Mutating a minibinder against a bacterial response regulator

The binder covered a surface of helices and loops on a response regulator from a candidate division NC10 bacterium. Leucines, prolines and a phenylalanine offered nonpolar surface there, interspersed with polar and charged groups.

Target sequence: MDARLILVVDRDIAVRQSLIDLLSLEGHEVDGAEDAEAALLLLEQRRYELVIADVRMAGLDGPGLVAALHERFADSPPRVVFLTGQTFDPQYGGFLADLRAPMLMKPLRPGPALELITRVLAE

Starting binder, 69 residues: PSREEVLARFYEYGLAYYFEQIAKAKQYYEDLLEEEGVSEEEREEYEARVKYLSSLDEDSFDKYYEEGQ

Structure prediction before any mutation:
Amino acid sequence: MDARLILVVDRDIAVRQSLIDLLSLEGHEVDGAEDAEAALLLLEQRRYELVIADVRMAGLDGPGLVAALHERFADSPPRVVFLTGQTFDPQYGGFLADLRAPMLMKPLRPGPALELITRVLAE
Amino acid sequence: PSREEVLARFYEYGLAYYFEQIAKAKQYYEDLLEEEGVSEEEREEYEARVKYLSSLDEDSFDKYYEEGQ
């Protein structure tokens, strides 16, 4: 089993810890960051193969984490999976339908999360 | 932690998150209902949203959670 280096970016510690535990059980090494600034510092220190980030922190407040990753790691940018919220949540409603990227819905479910992450890492 | 423990924590965190977000959404609409100048159409919409959110329970979470299995 090939261990992969994964970064989880979310303000919610329960989300970060849940994904860290799940992905570590699968043999991966996982770091957590509570916001985009902390994530960017880690990205300068380590080469991540996958970044899992809350869509509201993935660059919706600025140029975007995705754009920054492509600029800094143009030859080999990490893959990105977004985390999004329920449709009844006014902070997420309707706005997120425009994203064209791999996405995981909160509350997280381990089956769908592992299936998507495994698929993204396999390419 | 064992696979069983990790999965149990996922369910527990998911359930807590679900109800926390329902409570926040209900409060948001309840606060809007208390504002002056709310139109009749807005009032009907906000009341319907509060009613829907109040109908959600652990069974509705379990249905959502099991759809991903």
């Amino acid at each position: 089993m090939d261990a992969r280096l994964i970064l989880v970016v979310d303000r919610d510690i329960a989300v970060r810890q849940s994904l860290i535990d799940l992905l570590s059980l699968e043999g991966h090494e996982v770091d957590g960051a509570e916001d985009a600034e902390a994530a960017l510092l880690l990205l300068e220190q380590r080469r991540y193969e996958l970044v899992i980030a809350d869509v509201r922190m993935a660059g919706l407040d600025g140029p975007g984490l995705v754009a920054a990753l492509h600029e800094r790691f143009a030859d080999s940018p990490p893959r990105v999976v977004f985390l999004t919220g329920q449709t009844f949540d006014p902070q997420y409603g309707g706005f997120l339908a425009d994203l064209r990227a791999p996405m995981l819905m909160k509350p997280l479910r381990p089956g769908p999360a592992l299936e998507l992450i495994t698929r993204v890492l396999a390419e | 932690p064992s696979r069983e423990e990790v999965l149990a924590r996922f369910y527990e965190y998911g359930l807590a998150y679900y109800f926390e977000q329902i409570a926040k959404a209900k409060q948001y609409y309840e606060d809007l209902l208390e504002e002056e100048g709310v139109s009749e159409e807005e009032r009907e919409e906000y009341e319907a949203r509060v009613k829907y959110l109040s109908s959600l329970d652990e069974d509705s979470f379990d249905k959502y959670y099991e759809e991903g299995q």

All structures were computed, and each change in binding reflects how a prediction model rated the variant's interface, not a measurement.

At the start, the binder's first helix ran from target Leu25 and Glu26 past Ser18 to the loop bearing Phe88 and Pro90. Its second helix also met Phe88, and its third lay along the target from Met105 to Pro110. Each trial was built on and compared with the best design so far, called the baseline.

Trial 1 changed binder tyrosine 29 to lysine and phenylalanine 61 to tyrosine. Predicted affinity held about level, and neither mutation was kept. Tyr29, in the first helix, had only grazed target Pro90, and lysine found no lasting partner. In the third helix, either ring at position 61 rested against target Pro107.

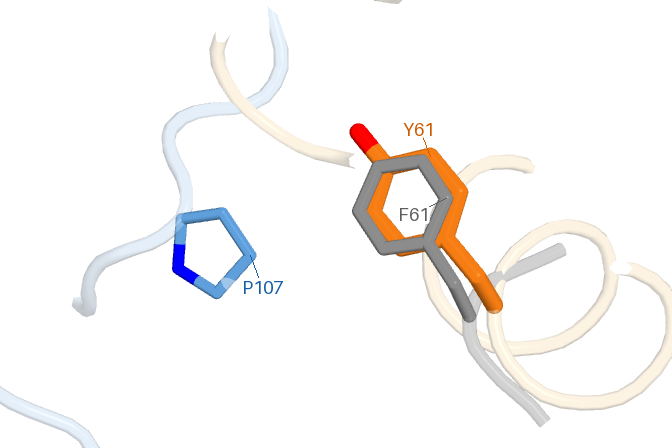
Phenylalanine 61 to tyrosine, with the old side chain gray, the new one orange and target Pro107 blue. Dashes in these pictures mark polar contacts in a single prediction; the description keeps to bonds found in a majority of the models.

Trial 2 changed phenylalanine 10 to methionine in the binder's first helix. Predicted affinity rose, and this variant became the baseline. The phenylalanine had sat among target Ser18, Leu22, Leu108, Arg109 and Pro110, and methionine reached all of these except Arg109. Added contacts therefore did not explain the gain. A flexible, unbranched side chain may have fitted this largely nonpolar site more comfortably than a rigid ring.

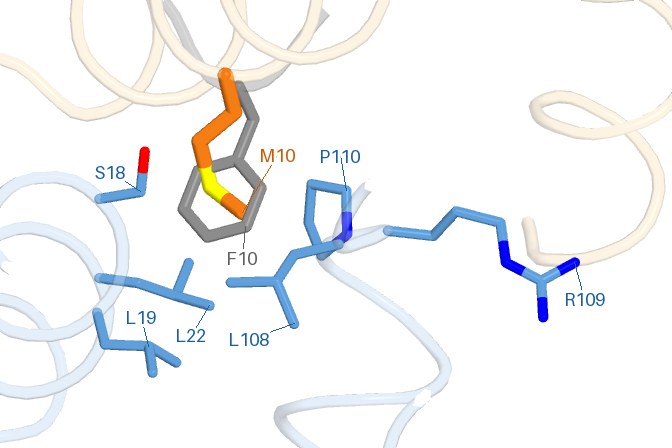
Phenylalanine 10 to methionine, among target Ser18, Leu22, Leu108, Arg109 and Pro110.

Trial 3, tyrosine 64 to serine in the binder's third helix, was predicted to weaken binding and was dropped. Tyr64 had lain against target Gln86, Met105, Pro107 and Arg109. It had also hydrogen-bonded to Gln86, to the backbone of Met105 and Pro107, and through its own backbone to Arg109. Serine merely brushed Arg109, while binder Tyr28 and Tyr65 lost target Pro90 and Pro110, respectively. A hydroxyl apparently could not substitute for the ring's reach and surface.

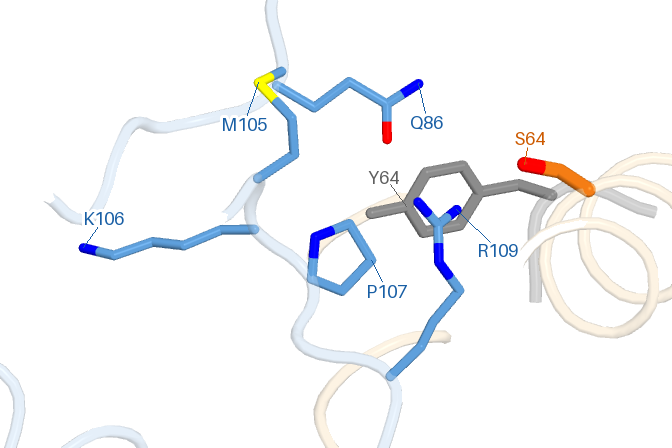
Tyrosine 64 to serine, with target Gln86, Met105, Pro107 and Arg109.

Trial 4 combined leucine 53 to valine, in the binder's second helix, with leucine 56 to serine, in the following loop. The calculation disfavored the pair, so the baseline stood. Both leucines had pressed against target Phe88, and neither shorter replacement held on to the target. Reduced nonpolar cover for that ring was the likely cost, though the share of each mutation was unresolved.

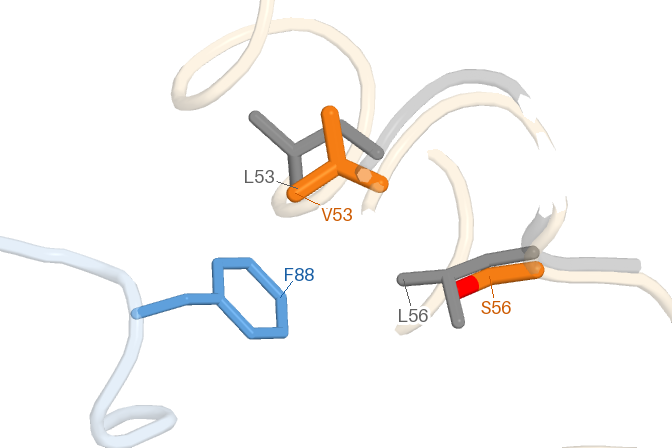
Leucine 53 to valine and leucine 56 to serine, beside target Phe88.

Trial 5 changed binder glutamine 27 to alanine and tyrosine 65 to phenylalanine. Predicted binding was essentially unchanged, and the pair was set aside. Position 27, in the first helix, had no stable target contact either way. In the third helix, Phe65 lay against target Arg109 and Pro110 as tyrosine had, suggesting that the hydroxyl was dispensable. Binder Gly68 gained a backbone hydrogen bond with target Gly111, while binder Tyr64 lost its bonds to Gln86 and Met105.

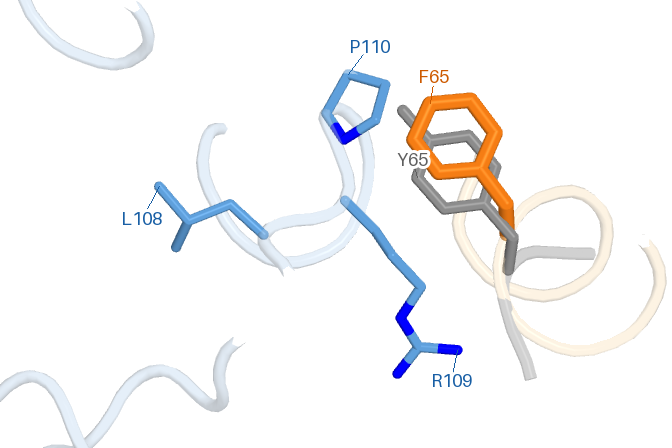
Tyrosine 65 to phenylalanine, with target Leu108, Arg109 and Pro110.

Trial 6 made the mutation of phenylalanine 61 to tyrosine alone. The calculation showed no clear preference, and the binder retained Phe61. The ring still met target Pro107. Again binder Gly68 gained its bond to target Gly111 as Tyr64 lost those to target Gln86 and Met105, so these changes either offset each other or mattered little.

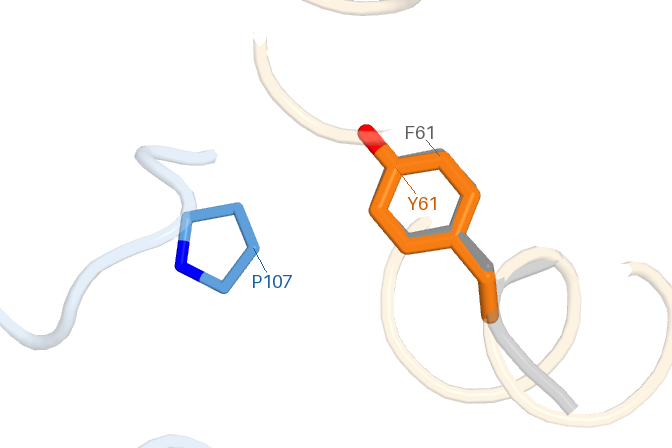
Phenylalanine 61 to tyrosine, next to target Pro107.

In trial 7, changing tyrosine 13 to leucine in the binder's first helix left predicted affinity about the same, and the baseline stayed. Either side chain covered target Ala14, whose methyl group apparently did not need an aromatic partner. Binder Pro1 and Val6 lost contact with target Asp21 and Leu22, respectively, without evident cost.

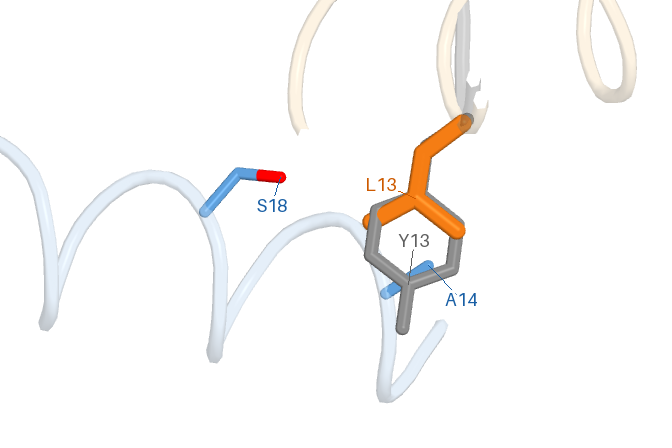
Tyrosine 13 to leucine, near target Ala14 and Ser18.

Trial 8 changed binder phenylalanine 61 to leucine. Predicted affinity fell sharply, and the mutation was discarded. Leucine scarcely reached target Pro107, binder Tyr64 lost target Gln86, and binder Tyr65 lost target Pro110. Aromatic faces stack well against proline, and this ring may also have positioned the third helix for its neighbors' contacts.

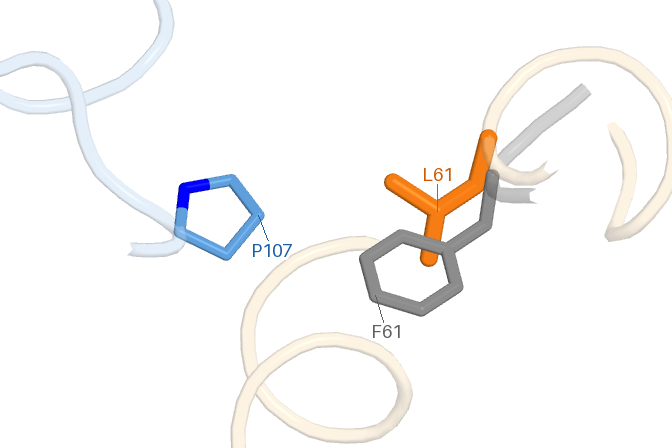
Phenylalanine 61 to leucine, beside target Pro107.

Trial 9, phenylalanine 61 to tryptophan, was predicted to weaken binding, though less severely than leucine, and was not kept. Tryptophan still lay on target Pro107. The hydrogen-bond changes around it matched those with the tolerated tyrosine, so the contacts did not explain the decline. The larger double ring may have fitted less well.

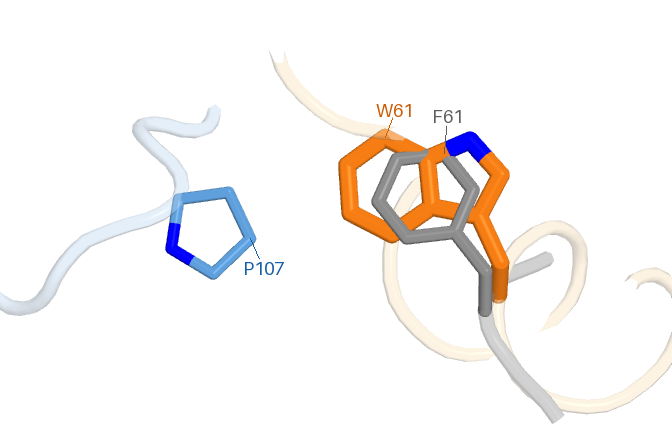
Phenylalanine 61 to tryptophan, with target Pro107.

Trial 10 changed glycine 14 to valine and tyrosine 28 to leucine, both in the binder's first helix. The calculation strongly disfavored them, and both were dropped. Glycine had only skimmed target Pro107, whereas valine pressed on Pro107 and Arg109. Leu28 gave up the tyrosine's contact with target Pro90. Among other shifts, binder Tyr13 gained Pro107, binder Phe61 lost it, and binder Leu56 left target Phe88. The branched valine may have wedged the interface out of place, but its effect was not isolated.

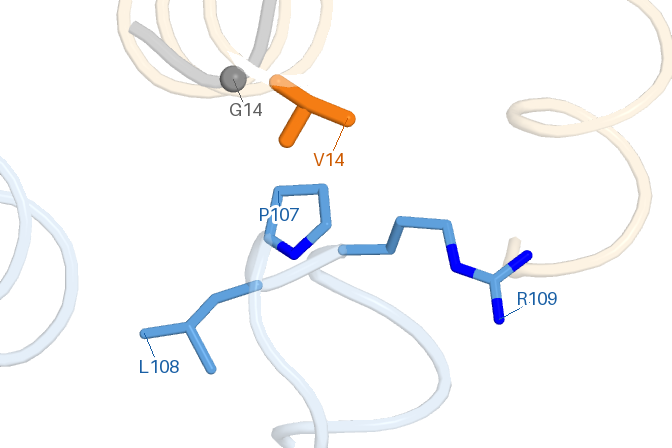
Glycine 14 to valine, with target Pro107, Leu108 and Arg109.

Trial 11 changed glycine 14 to glutamine and glutamate 20 to arginine in the same helix. The pair was predicted to strengthen binding and joined Met10 in the baseline. Where glycine had offered almost nothing, glutamine hydrogen-bonded to target Ser18 and the backbone of target Ala14 and Leu108, while lying against Pro107 and Leu108. Its amide, on a flexible stem, could both donate and accept hydrogen bonds. Binder Glu20 had lacked a steady partner, but the positively charged arginine formed a salt bridge with target Asp12. Binder Tyr13 and Tyr17 also gained contacts with target Gln17 and Asp12, respectively. Either mutation, or both, could have supplied the improvement.

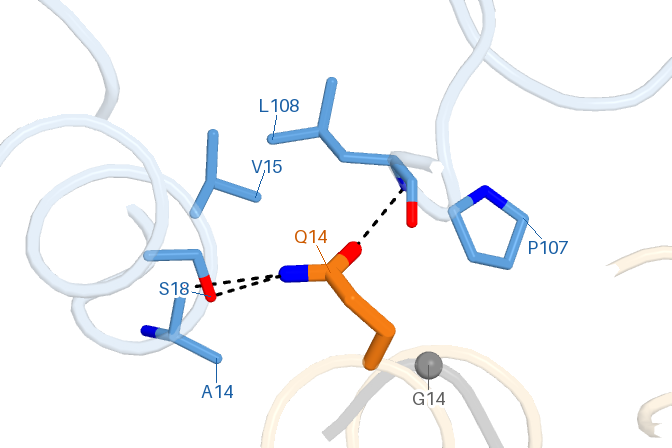
Glycine 14 to glutamine, among target Ala14, Val15, Ser18, Pro107 and Leu108.

Trial 12 paired binder tyrosine 52 to glutamate with tyrosine 65 to phenylalanine. Predicted affinity hardly moved, and the baseline was retained. In the second helix, Tyr52 had been touching target Phe88 and glutamate did not, suggesting that this contact was expendable. Phe65 again preserved the packing against target Arg109 and Pro110.

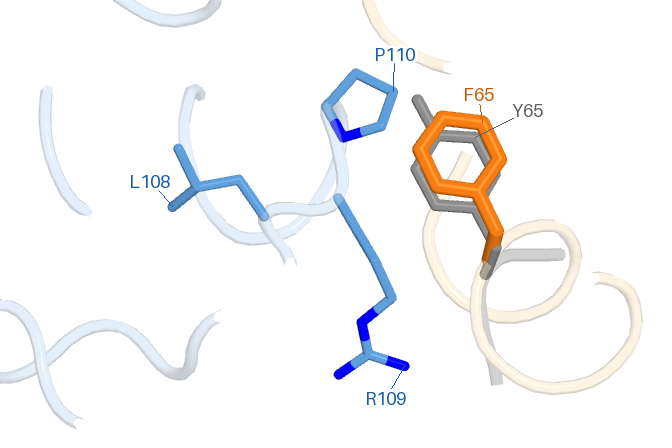
Tyrosine 65 to phenylalanine, beside target Leu108, Arg109 and Pro110.

Trial 13, binder tyrosine 28 to phenylalanine, was about neutral in the calculation and was not adopted. Both rings rested on target Pro90, a nonpolar contact to which the hydroxyl seemed to add little.

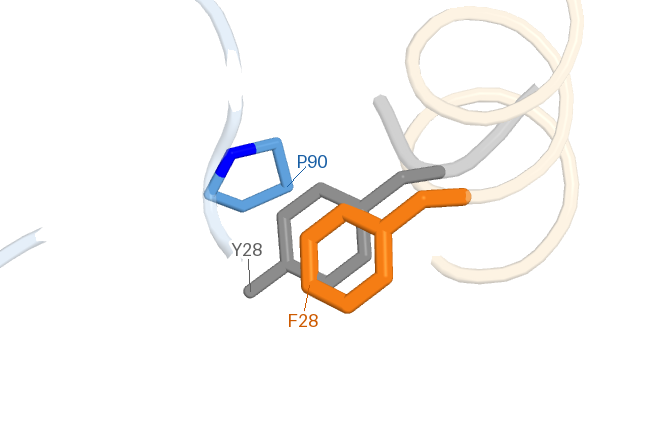
Tyrosine 28 to phenylalanine, next to target Pro90.

Trial 14 changed tyrosine 18 to methionine and tyrosine 28 to methionine in the binder's first helix. Predicted binding stayed much the same, so both tyrosines remained. Tyr18 had bridged target Phe88 and Pro107, while methionine reached only Pro107. Met28 maintained the contact with target Pro90. Long nonpolar side chains appeared to be adequate substitutes for these rings.

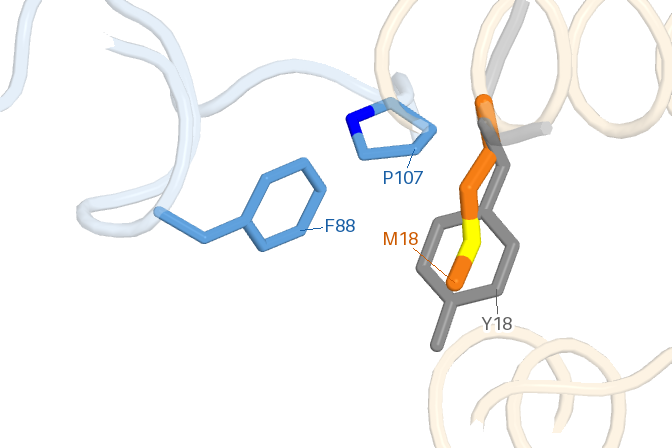
Tyrosine 18 to methionine, with target Phe88 and Pro107.

Trial 15 changed binder leucine 7 to glutamate and tyrosine 65 to proline. Predicted affinity fell steeply, and neither was carried forward. Glu7, in the first helix, still touched target Pro110 but brought a charge to that nonpolar ring. Pro65 had no lasting target contact. Binder Tyr64 lost its hydrogen bond to target Pro107 and its packing on Arg109, and binder Gly68 lost the bond to Gly111 present in this baseline. New contacts elsewhere, including binder Ala25 with target Phe88, did not compensate. Proline lacks a backbone amide hydrogen and may have distorted the third helix, although the glutamate could also have contributed.

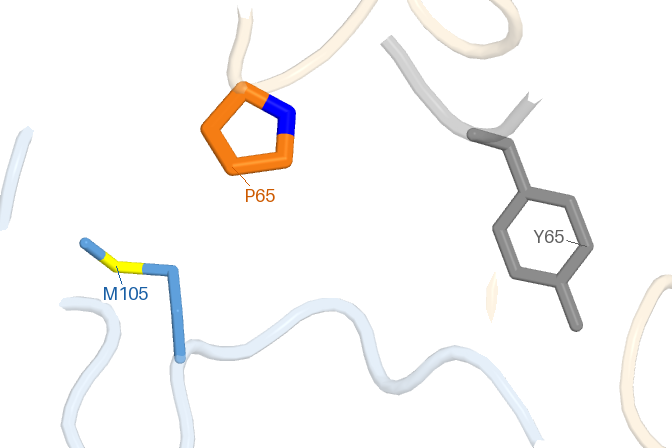
Tyrosine 65 to proline, with the old binder laid onto the new pose and target Met105 drawn.

Trial 16 combined binder leucine 7 to valine with phenylalanine 61 to leucine. The pair was predicted to weaken binding greatly and was rejected. Both positions kept their target partners, Pro110 and Pro107, respectively. However, binder Tyr65 lost Pro110 while gaining a bond to the backbone of target Leu108, and binder Gln14 and Gly68 lost bonds to target Ala14 and Gly111. Trial 8 made Leu61 the likelier cause, without clearing Val7. Since leucine did reach Pro107 here, the ring's value may have lain in seating the helix as much as in that contact.

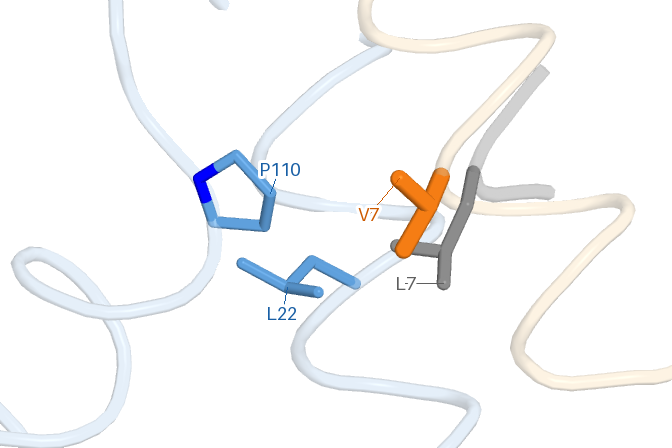
Leucine 7 to valine, near target Leu22 and Pro110.

The best design overall came from trial 11 and carried phenylalanine 10 to methionine, glycine 14 to glutamine and glutamate 20 to arginine. The calculation strongly favored it over the start, and its interface was predicted with confidence.

Final binder: PSREEVLARMYEYQLAYYFRQIAKAKQYYEDLLEEEGVSEEEREEYEARVKYLSSLDEDSFDKYYEEGQ

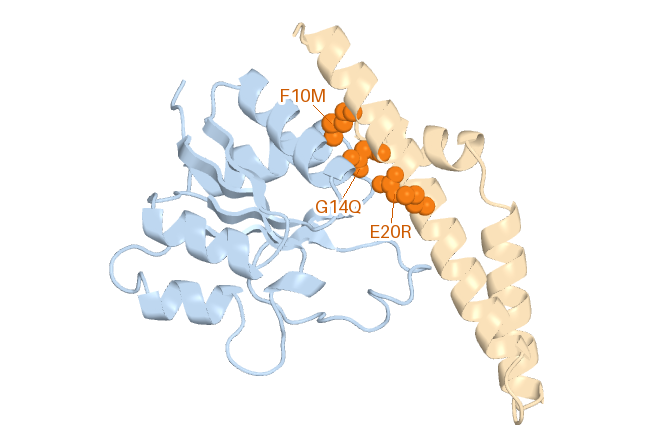
The final complex, with the target pale blue, the binder pale orange and the side chains that differ from the start as orange spheres.

Against this target, the predictions favored a first helix with flexible, nonpolar methionine at position 10, against target Leu22 and Leu108. They also favored, as a pair, glutamine at 14 to bond with target Ser18 and nearby backbone, and arginine at 20 to meet target Asp12. In the third helix they favored aromatic rings along target Pro107 to Pro110: phenylalanine or tyrosine at 61 and 65, and tyrosine at 64. Leucines at binder positions 53 and 56 were preferred for covering target Phe88, while positions 13, 18, 28 and 52 allowed some variation.

The predictions argued against leucine or tryptophan at binder position 61, serine at 64, and shortening 53 and 56 together. Valine at 14 with leucine at 28, and glutamate at 7 with proline at 65, were strongly disfavored, although only tested as pairs.